# Mutations at a nanobody's interface with an acyl carrier protein

## The starting interface

The starting design is a nanobody that rests its three CDR loops and a patch of framework on an acyl carrier protein from the PVC group of bacteria. All structures and binding effects described here are computed predictions, with no experimental measurements behind them.

Target sequence: MATSEEVFEKVQETLVDALGVDDDEVTREATLIGDLGAESIDFLDIIFRLEKNFDIKIPRGELFPENLAAADSGFVEDGVVTDKGIAELRARMPHADVDSFADDPKVENIQELFTVDMICKFLESKVNG

Starting nanobody: QVQLVESGGGLVQAGGSLRLSCAASGNIGVVETAGWYRQTPGSQRELVATIKPIGLIYAGNTNYVDSVKGRFTISGDNAKNTVYLQMSSLKPEDTAVYYCNLVTADYYTREEYDYWGQGTQVTVSS

Structure prediction before any mutation:
Amino acid sequence: MATSEEVFEKVQETLVDALGVDDDEVTREATLIGDLGAESIDFLDIIFRLEKNFDIKIPRGELFPENLAAADSGFVEDGVVTDKGIAELRARMPHADVDSFADDPKVENIQELFTVDMICKFLESKVNG
Amino acid sequence: QVQLVESGGGLVQAGGSLRLSCAASGNIGVVETAGWYRQTPGSQRELVATIKPIGLIYAGNTNYVDSVKGRFTISGDNAKNTVYLQMSSLKPEDTAVYYCNLVTADYYTREEYDYWGQGTQVTVSS
Repeated sequence: MATSEEVFEKVQETLVDALGVDDDEVTREATLIGDLGAESIDFLDIIFRLEKNFDIKIPRGELFPENLAAADSGFVEDGVVTDKGIAELRARMPHADVDSFADDPKVENIQELFTVDMICKFLESKVNG
Repeated sequence: QVQLVESGGGLVQAGGSLRLSCAASGNIGVVETAGWYRQTPGSQRELVATIKPIGLIYAGNTNYVDSVKGRFTISGDNAKNTVYLQMSSLKPEDTAVYYCNLVTADYYTREEYDYWGQGTQVTVSS
């Protein structure tokens, strides 16, 4: 059983290695994209490194959703994530703070869902569950 | 190998609308950037619109050349592996061959690839 602090420390080390950031930049509240500068390929590198560091498998789409919202589903309208889109985000990202996002659901704010804390919560569930 | 096929071009009157589609087939991997570019004879290919997924989601970071802002919208449909350009309030100056571009990364090897379509003609008559 891994403690919350043990998980955070491993995640922090992983993100320092993957993104080339300083360890003090990696806080639980930090966003992968806005605060830590991650790009889409870095999301793949993070998954690979987490699998290695935690000795687990992370199936595609489980940590970071892919192929979210089918065409014509009404996920986004006029730069705003719709109620249908919010419901899908909540279902696909149970460890992200979708409720806070829903208060101002501009599409560009989706990046705020990808936090260090979200990764930590996913891993705590994965390794302790 | 990835293949990109554009469709939706054609002849339209000024003020009209067209929707371009770019269907991607093959092992696409992770899309890092999708875009539309255009070219007129004797000129270099010009960026029209790009979209970078937020994480792995086709929503968010869009960029448009100033001359099309408010008139064109780039979007994607992950289920169909298709990128779109919705063009409205078309002007004769928009006449060009429009090219779809994907920059992708292989999920396992991490290699990056840059793919282009063959282009589709858009002609806007006055």

Numbering is sequential along each chain, and residues belong to the binder unless marked as the target's.

CDR1 and CDR3 meet the target helix that begins at Ser40. Val30 packs on target Ser40, Ala105 on target Ile41 and Tyr107 on target Leu44, while Arg110 forms a salt bridge with target Asp45. Glu32 hydrogen-bonds to the backbone of target Ile41 but lies near the like charge of target Glu39.

In CDR2, the Gly55 backbone hydrogen-bonds to target Ser40, and Ile54 packs on a separate patch formed by target Glu108, Ile110, Gln111 and Phe114. Leu56, Ile57 and framework Asp77 reach a target loop at Glu66, Leu68 and Ala71, respectively.

Each mutant is built on, and compared with, the best design so far, called the template.

## The CDR3 periphery and the aliphatic contacts of CDR1 and CDR2

V103E+D114N alters two CDR3 residues that have no steady contact with the target. This mutant is predicted to bind more strongly than the starting design and becomes the template. Neither new side chain engages the target, so contacts do not explain the gain, and neither mutation can be credited alone.

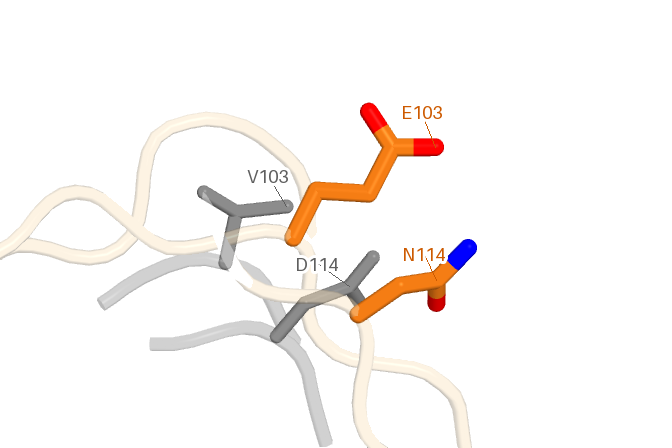
V103E+D114N, with no target residue close enough to draw; close-ups show old side chains in gray, new ones in orange and target residues in blue. Each close-up shows one of several predicted models, with close polar atoms joined by dashes; the description keeps to bonds found in a majority of the models.

V30M+I57W enlarges Val30, which in the template packs on target Ser40, Ile41 and Leu44, and Ile57, which packs on target Pro65 and Leu68. The pair severely hurts predicted binding and is discarded. No reliable pose emerges. Crowding is plausible, but this mutant cannot show at which site.

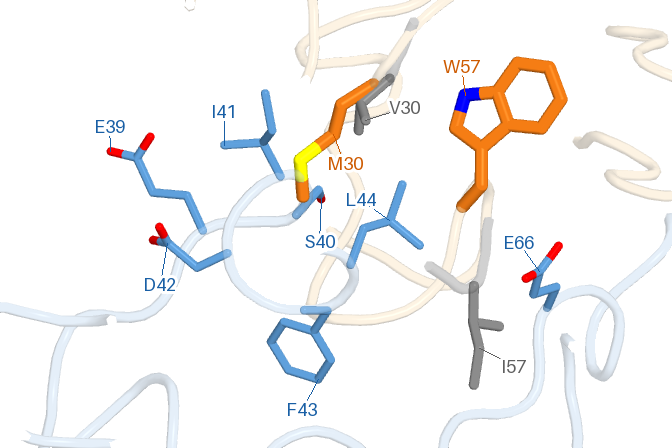
V30M+I57W laid onto the template's pose, near target residues Glu39 to Leu44 and Glu66.

I57L replaces the same isoleucine, against target Pro65 and Leu68, with its isomer. Carrying I57L, the modelled complex appears more stable than the template, and the mutation is kept. Leu57 retains those contacts and adds target Glu66 and Asn67. Leucine branches farther from the backbone, which probably lets the same hydrophobic volume lie along more of the loop.

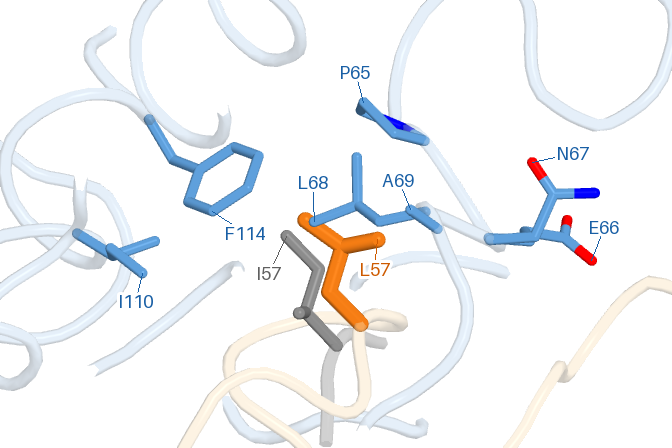
I57L beside target residues Pro65 to Ala69, Ile110 and Phe114.

V30M, now alone, lengthens the side chain that sits on target Ser40, Ile41 and Leu44. The binder is expected to bind far less readily, and Val30 stays. Again the complex cannot be placed with confidence, suggesting that this spot on the helix fits a compact valine but not a long methionine. V30M could thus account for the V30M+I57W result, leaving the effect of tryptophan unknown.

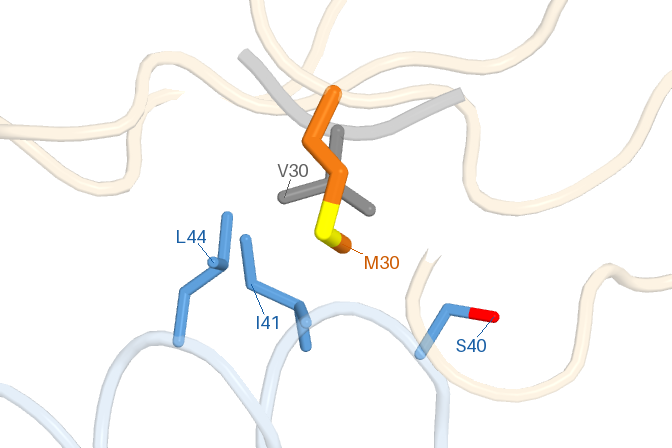
V30M with target Ser40, Ile41 and Leu44.

L56M+L57G changes neighbouring CDR2 leucines. Leu56 packs on target Ser40, Phe43, Leu44 and Glu66, and Leu57 on target Pro65 through Leu68. The mutant is predicted to bind more weakly than the template and is set aside. Met56 keeps only target Leu44, and Gly57 has no steady contact. The pose shifts: Ile54 trades target Ile110 for target Ile33, and Gly55 loses its hydrogen bond. Reduced packing and glycine's flexibility may both contribute, but the mutations are not separated.

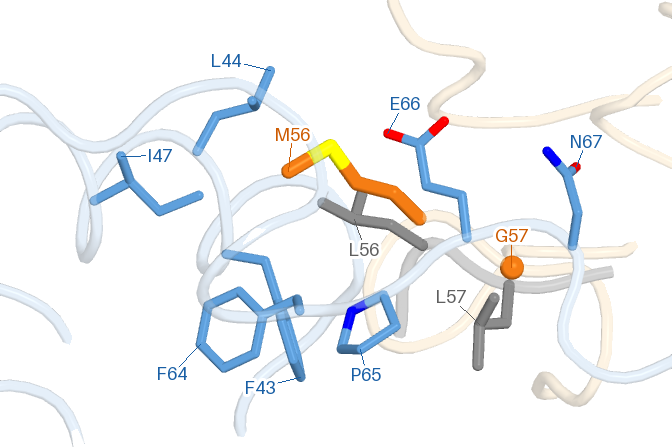
L56M+L57G with target Phe43, Leu44, Ile47 and Phe64 to Asn67.

L56R puts a positive charge where leucine touches target Ser40, Phe43, Leu44 and Glu66. It sharply hurts computed binding, so the template stands. The mutant has no dependable pose. Although target Glu66 offers an opposite charge, arginine is probably too long, or too costly to bury, beside target Phe43 and Leu44.

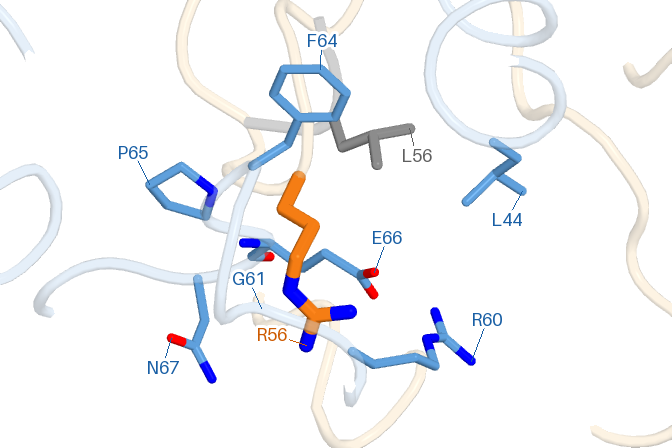
L56R laid onto the template's pose, near target Leu44, Arg60, Gly61 and Phe64 to Asn67.

## CDR3 and the flanks of CDR2

E112K reverses the charge of a CDR3 residue with no steady target contact. With it, the predicted complex appears more stable, and this mutant becomes the template. Lys112 has no steady partner in this model either, though framework Asp77 gains a hydrogen bond to target Asn67. The target is acidic, so a better overall charge match is a reasonable inference.

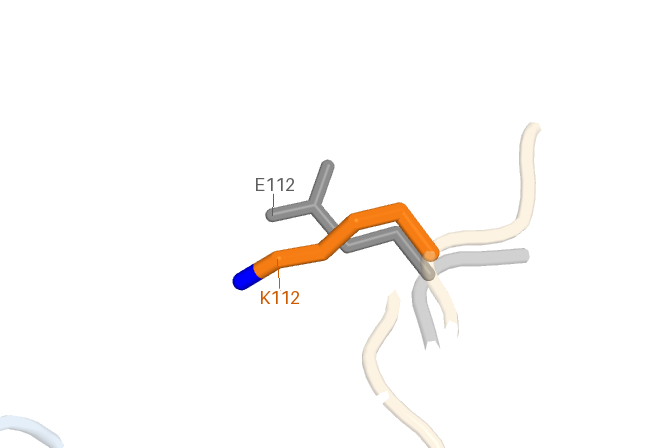
E112K, with no target residue near enough to be shown.

R110L removes an arginine that, in this template, packs on target Ile41 and forms a salt bridge with target Asp42. The binder is now predicted to bind less readily, and Arg110 is retained. Leu110 still packs on target Ile41, but the salt bridge is gone and Leu56 loses target Ser40. Arginine likely suits this site because its aliphatic stem covers the isoleucine while its charged tip reaches the acid.

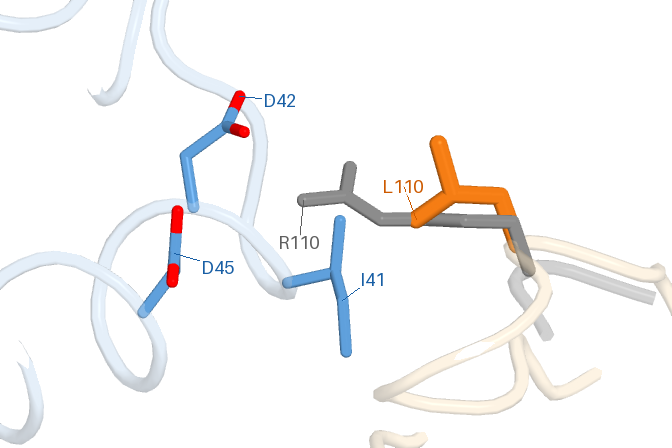
R110L with target Ile41, Asp42 and Asp45.

A59T enlarges a CDR2 alanine that only grazes target Phe75, Val107 and Ile110. This mutant is expected to bind more weakly than the template and is dropped. Thr59 packs on target Ile110 and Ile54 gains target Val107, but framework Asn78 loses a backbone hydrogen bond with target Glu66. The added bulk may nudge the binder enough to cost more than the new packing provides.

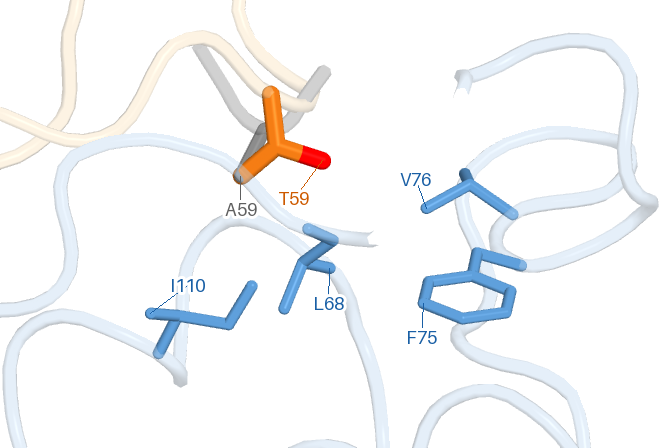
A59T with target Leu68, Phe75, Val76 and Ile110.

Y108P replaces a CDR3 tyrosine that makes no lasting contact with the target. It helps predicted binding and is carried forward. Pro108 does not engage the target either, but Tyr107 gains packing on target Phe48, Ala105 on target Ile41 and Ile54 on target Phe114, while Leu56 loses target Ser40 and Leu44. Proline restricts the backbone and may hold CDR3 in a shape that presents Tyr107 to the helix.

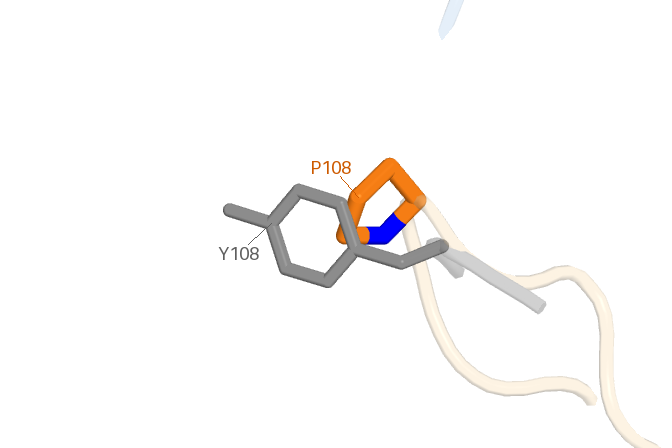
Y108P, with no target residue within drawing range.

P53W places a large aromatic at a CDR2 position that just brushes target Ser40. The modelled complex appears about as stable as the template, which remains unchanged. The Trp53 backbone hydrogen-bonds to target Ser40, and Glu32 gains contacts with target Glu39 and Ser40. However, Ile54 loses target Phe114, and Leu57 loses target Glu66 and Asn67. The gains and losses seem to cancel.

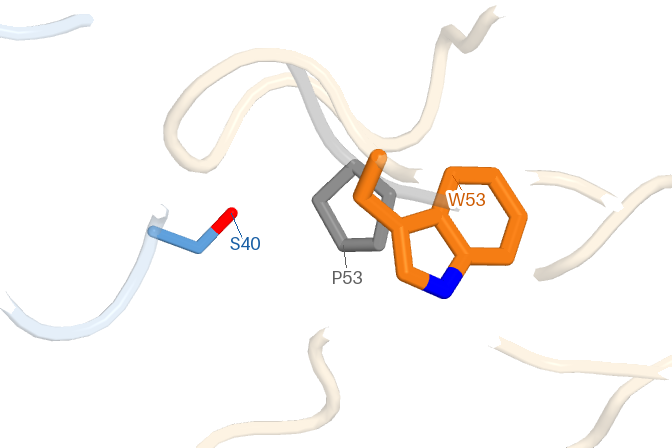
P53W beside target Ser40.

Y58L trims a CDR2 tyrosine in marginal contact with target Glu66. The binder is predicted to bind more readily, and the mutation joins the template. Leu58 remains just as peripheral. Glu32 gains packing on target Ser40 and a hydrogen bond to the target Ile41 backbone, and Ile54 gains target Glu108, while Leu57 and Asp77 release target Asn67. The benefit is probably indirect, through how the loops settle.

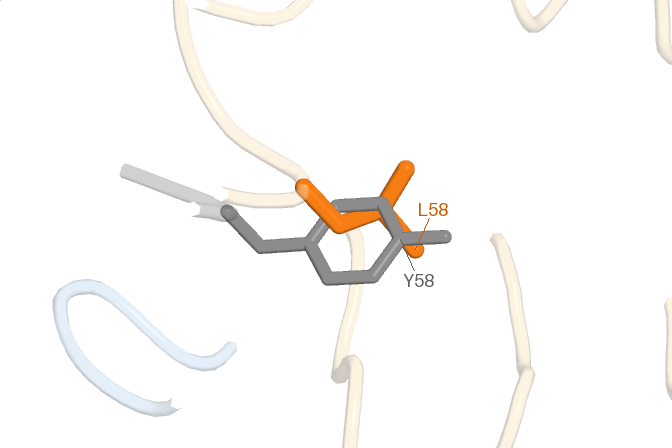
Y58L, with no target residue close enough to appear.

## Contacts with the two target helices

L56N substitutes a small polar side chain for the leucine now packed on target Phe43, Leu44 and Glu66. This mutant is predicted to bind about as strongly as the template and is not adopted. Asn56 touches only target Glu66. Gly55 loses its hydrogen bond to target Ser40 as the Val31 backbone gains one, and Ile54 exchanges target Glu108 and Ile110 for target Ile33. Read alongside L56R, this suggests that modest size and neutrality matter more here than hydrophobicity.

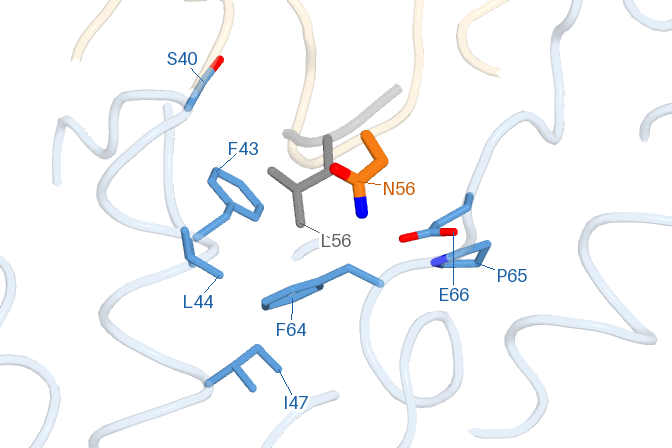
L56N with target Ser40, Phe43, Leu44, Ile47 and Phe64 to Glu66.

P53E+Y107L changes the proline skimming target Ser40 and the tyrosine that packs on target Ile41, Leu44, Asp45 and Phe48 and hydrogen-bonds to that aspartate. The combination greatly hurts predicted binding and is discarded. Glu53 remains marginal, while Leu107 lacks both the hydrogen bond and the contact with target Phe48. Ile54 also loses target Glu108 and Phe114, though it gains target Val107. Losing the tyrosine's ring and hydroxyl is a plausible cause, but so is bringing another acid toward an acidic target.

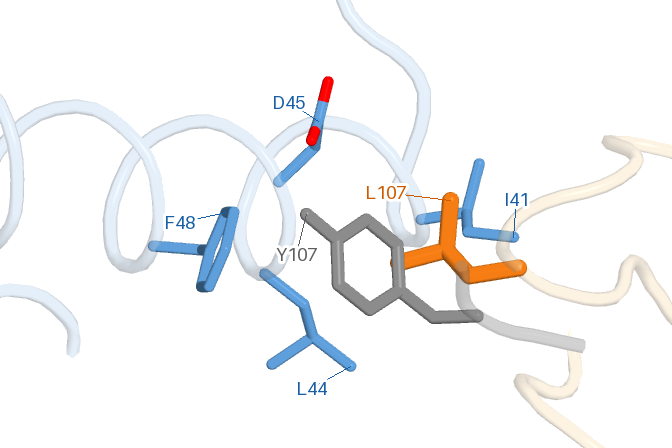
Y107L with target Ile41, Leu44, Asp45 and Phe48.

E32A truncates the CDR1 glutamate that packs on target Ser40 and hydrogen-bonds to the backbone of target Ser40 and Ile41, close to target Glu39. Carrying E32A, the computed complex appears about as stable as the template, so Glu32 stays. Ala32 has no steady contact, and nearby packing rearranges, with Leu57 gaining a backbone hydrogen bond to target Pro65. Relief of charge repulsion may offset the lost hydrogen bonds.

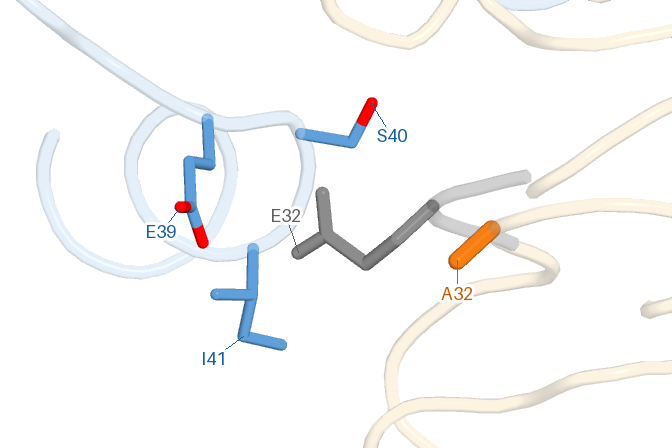
E32A with target Glu39, Ser40 and Ile41.

I54E puts an acid in place of the isoleucine packed on target Glu108, Ile110, Gln111 and Phe114. The binder is expected to bind less readily, and Ile54 is kept. Glu54 retains only target Ile110 and Gln111, and new framework hydrogen bonds to target Asn67 do not compensate. A carboxylate is probably a poor match for a partly hydrophobic patch bordered by another glutamate.

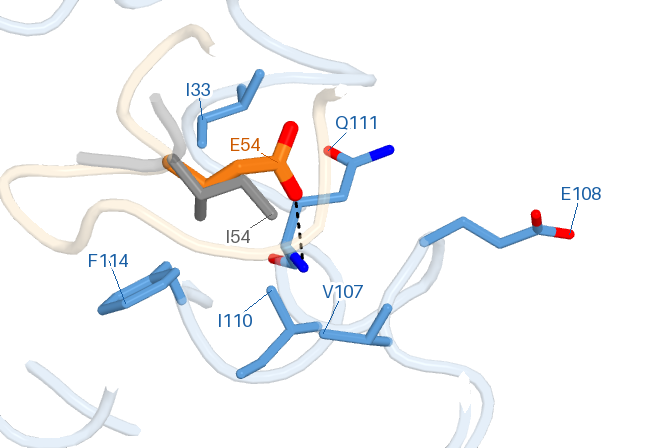
I54E with target Ile33, Val107, Glu108, Ile110, Gln111 and Phe114.

E32M gives a long, nonpolar side chain to the glutamate position that bonds to the target Ser40 and Ile41 backbone beside target Glu39. This mutant is predicted to bind more weakly than the template and is not retained. Met32 packs on all these residues without the hydrogen bonds, and framework Gly76 and Asp77 lose their contacts with target Ala71 and Ala70, respectively. Since alanine is tolerated, the penalty likely comes from nonpolar bulk against the polar start of the helix.

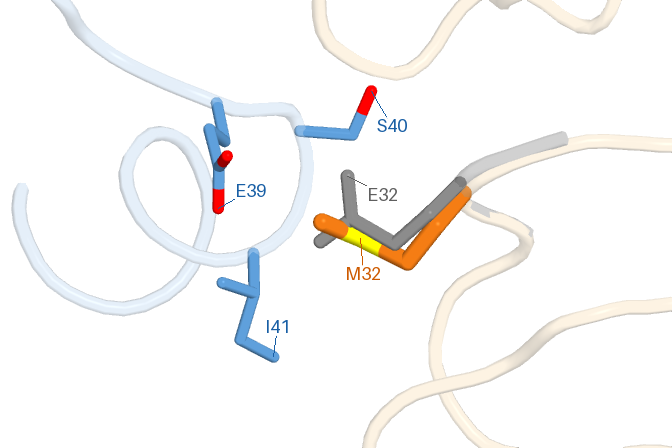
E32M with target Glu39, Ser40 and Ile41.

## The assembled interface

The best design overall carries I57L+Y58L+V103E+Y108P+E112K+D114N and is predicted to bind far better than the start, with a confidently modelled interface.

Final nanobody: QVQLVESGGGLVQAGGSLRLSCAASGNIGVVETAGWYRQTPGSQRELVATIKPIGLLLAGNTNYVDSVKGRFTISGDNAKNTVYLQMSSLKPEDTAVYYCNLETADYPTREKYNYWGQGTQVTVSS

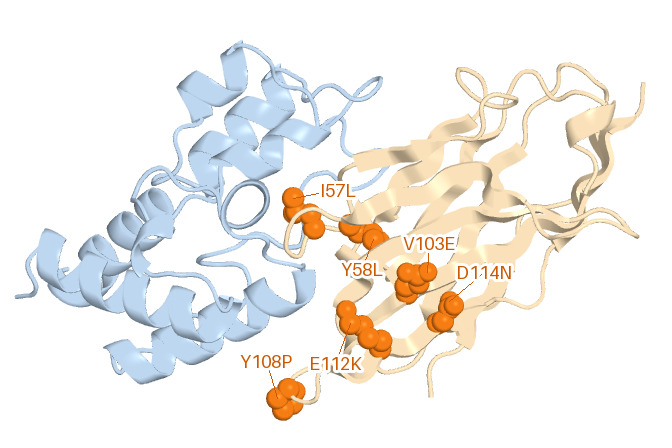
The final complex, with the target in pale blue, the binder in pale orange and side chains that differ from the start as orange spheres.

On the target helix from Ser40 to Phe48, the predictions favor a compact valine at binder position 30 and an arginine at 110, which in the final model pairs with target Asp42 and Asp45. Tyr107 lies along the same helix and appears worth preserving, although it is never mutated alone. Lys112 now forms a salt bridge with target Glu39, consistent with a preference for positive charge on this side.

In CDR2, the predictions favor hydrophobic Ile54 against target Ile110 and Phe114, leucine at 57 along the target loop from Pro65 to Leu68, a modest neutral residue at 56 and a small one at 59. The framework extends the interface, with Ser75 to Asn78 and Tyr84 on the target loop and Arg19 paired with target Asp72. Positions with little direct contact also matter, as Leu58 and Pro108 show.

The predictions disfavor methionine at 30 or 32, arginine at 56, an acid at 54, threonine at 59 and an uncharged leucine at 110. Added packing alone does not ensure a predicted gain, particularly when the framework loses backbone hydrogen bonds to the target loop.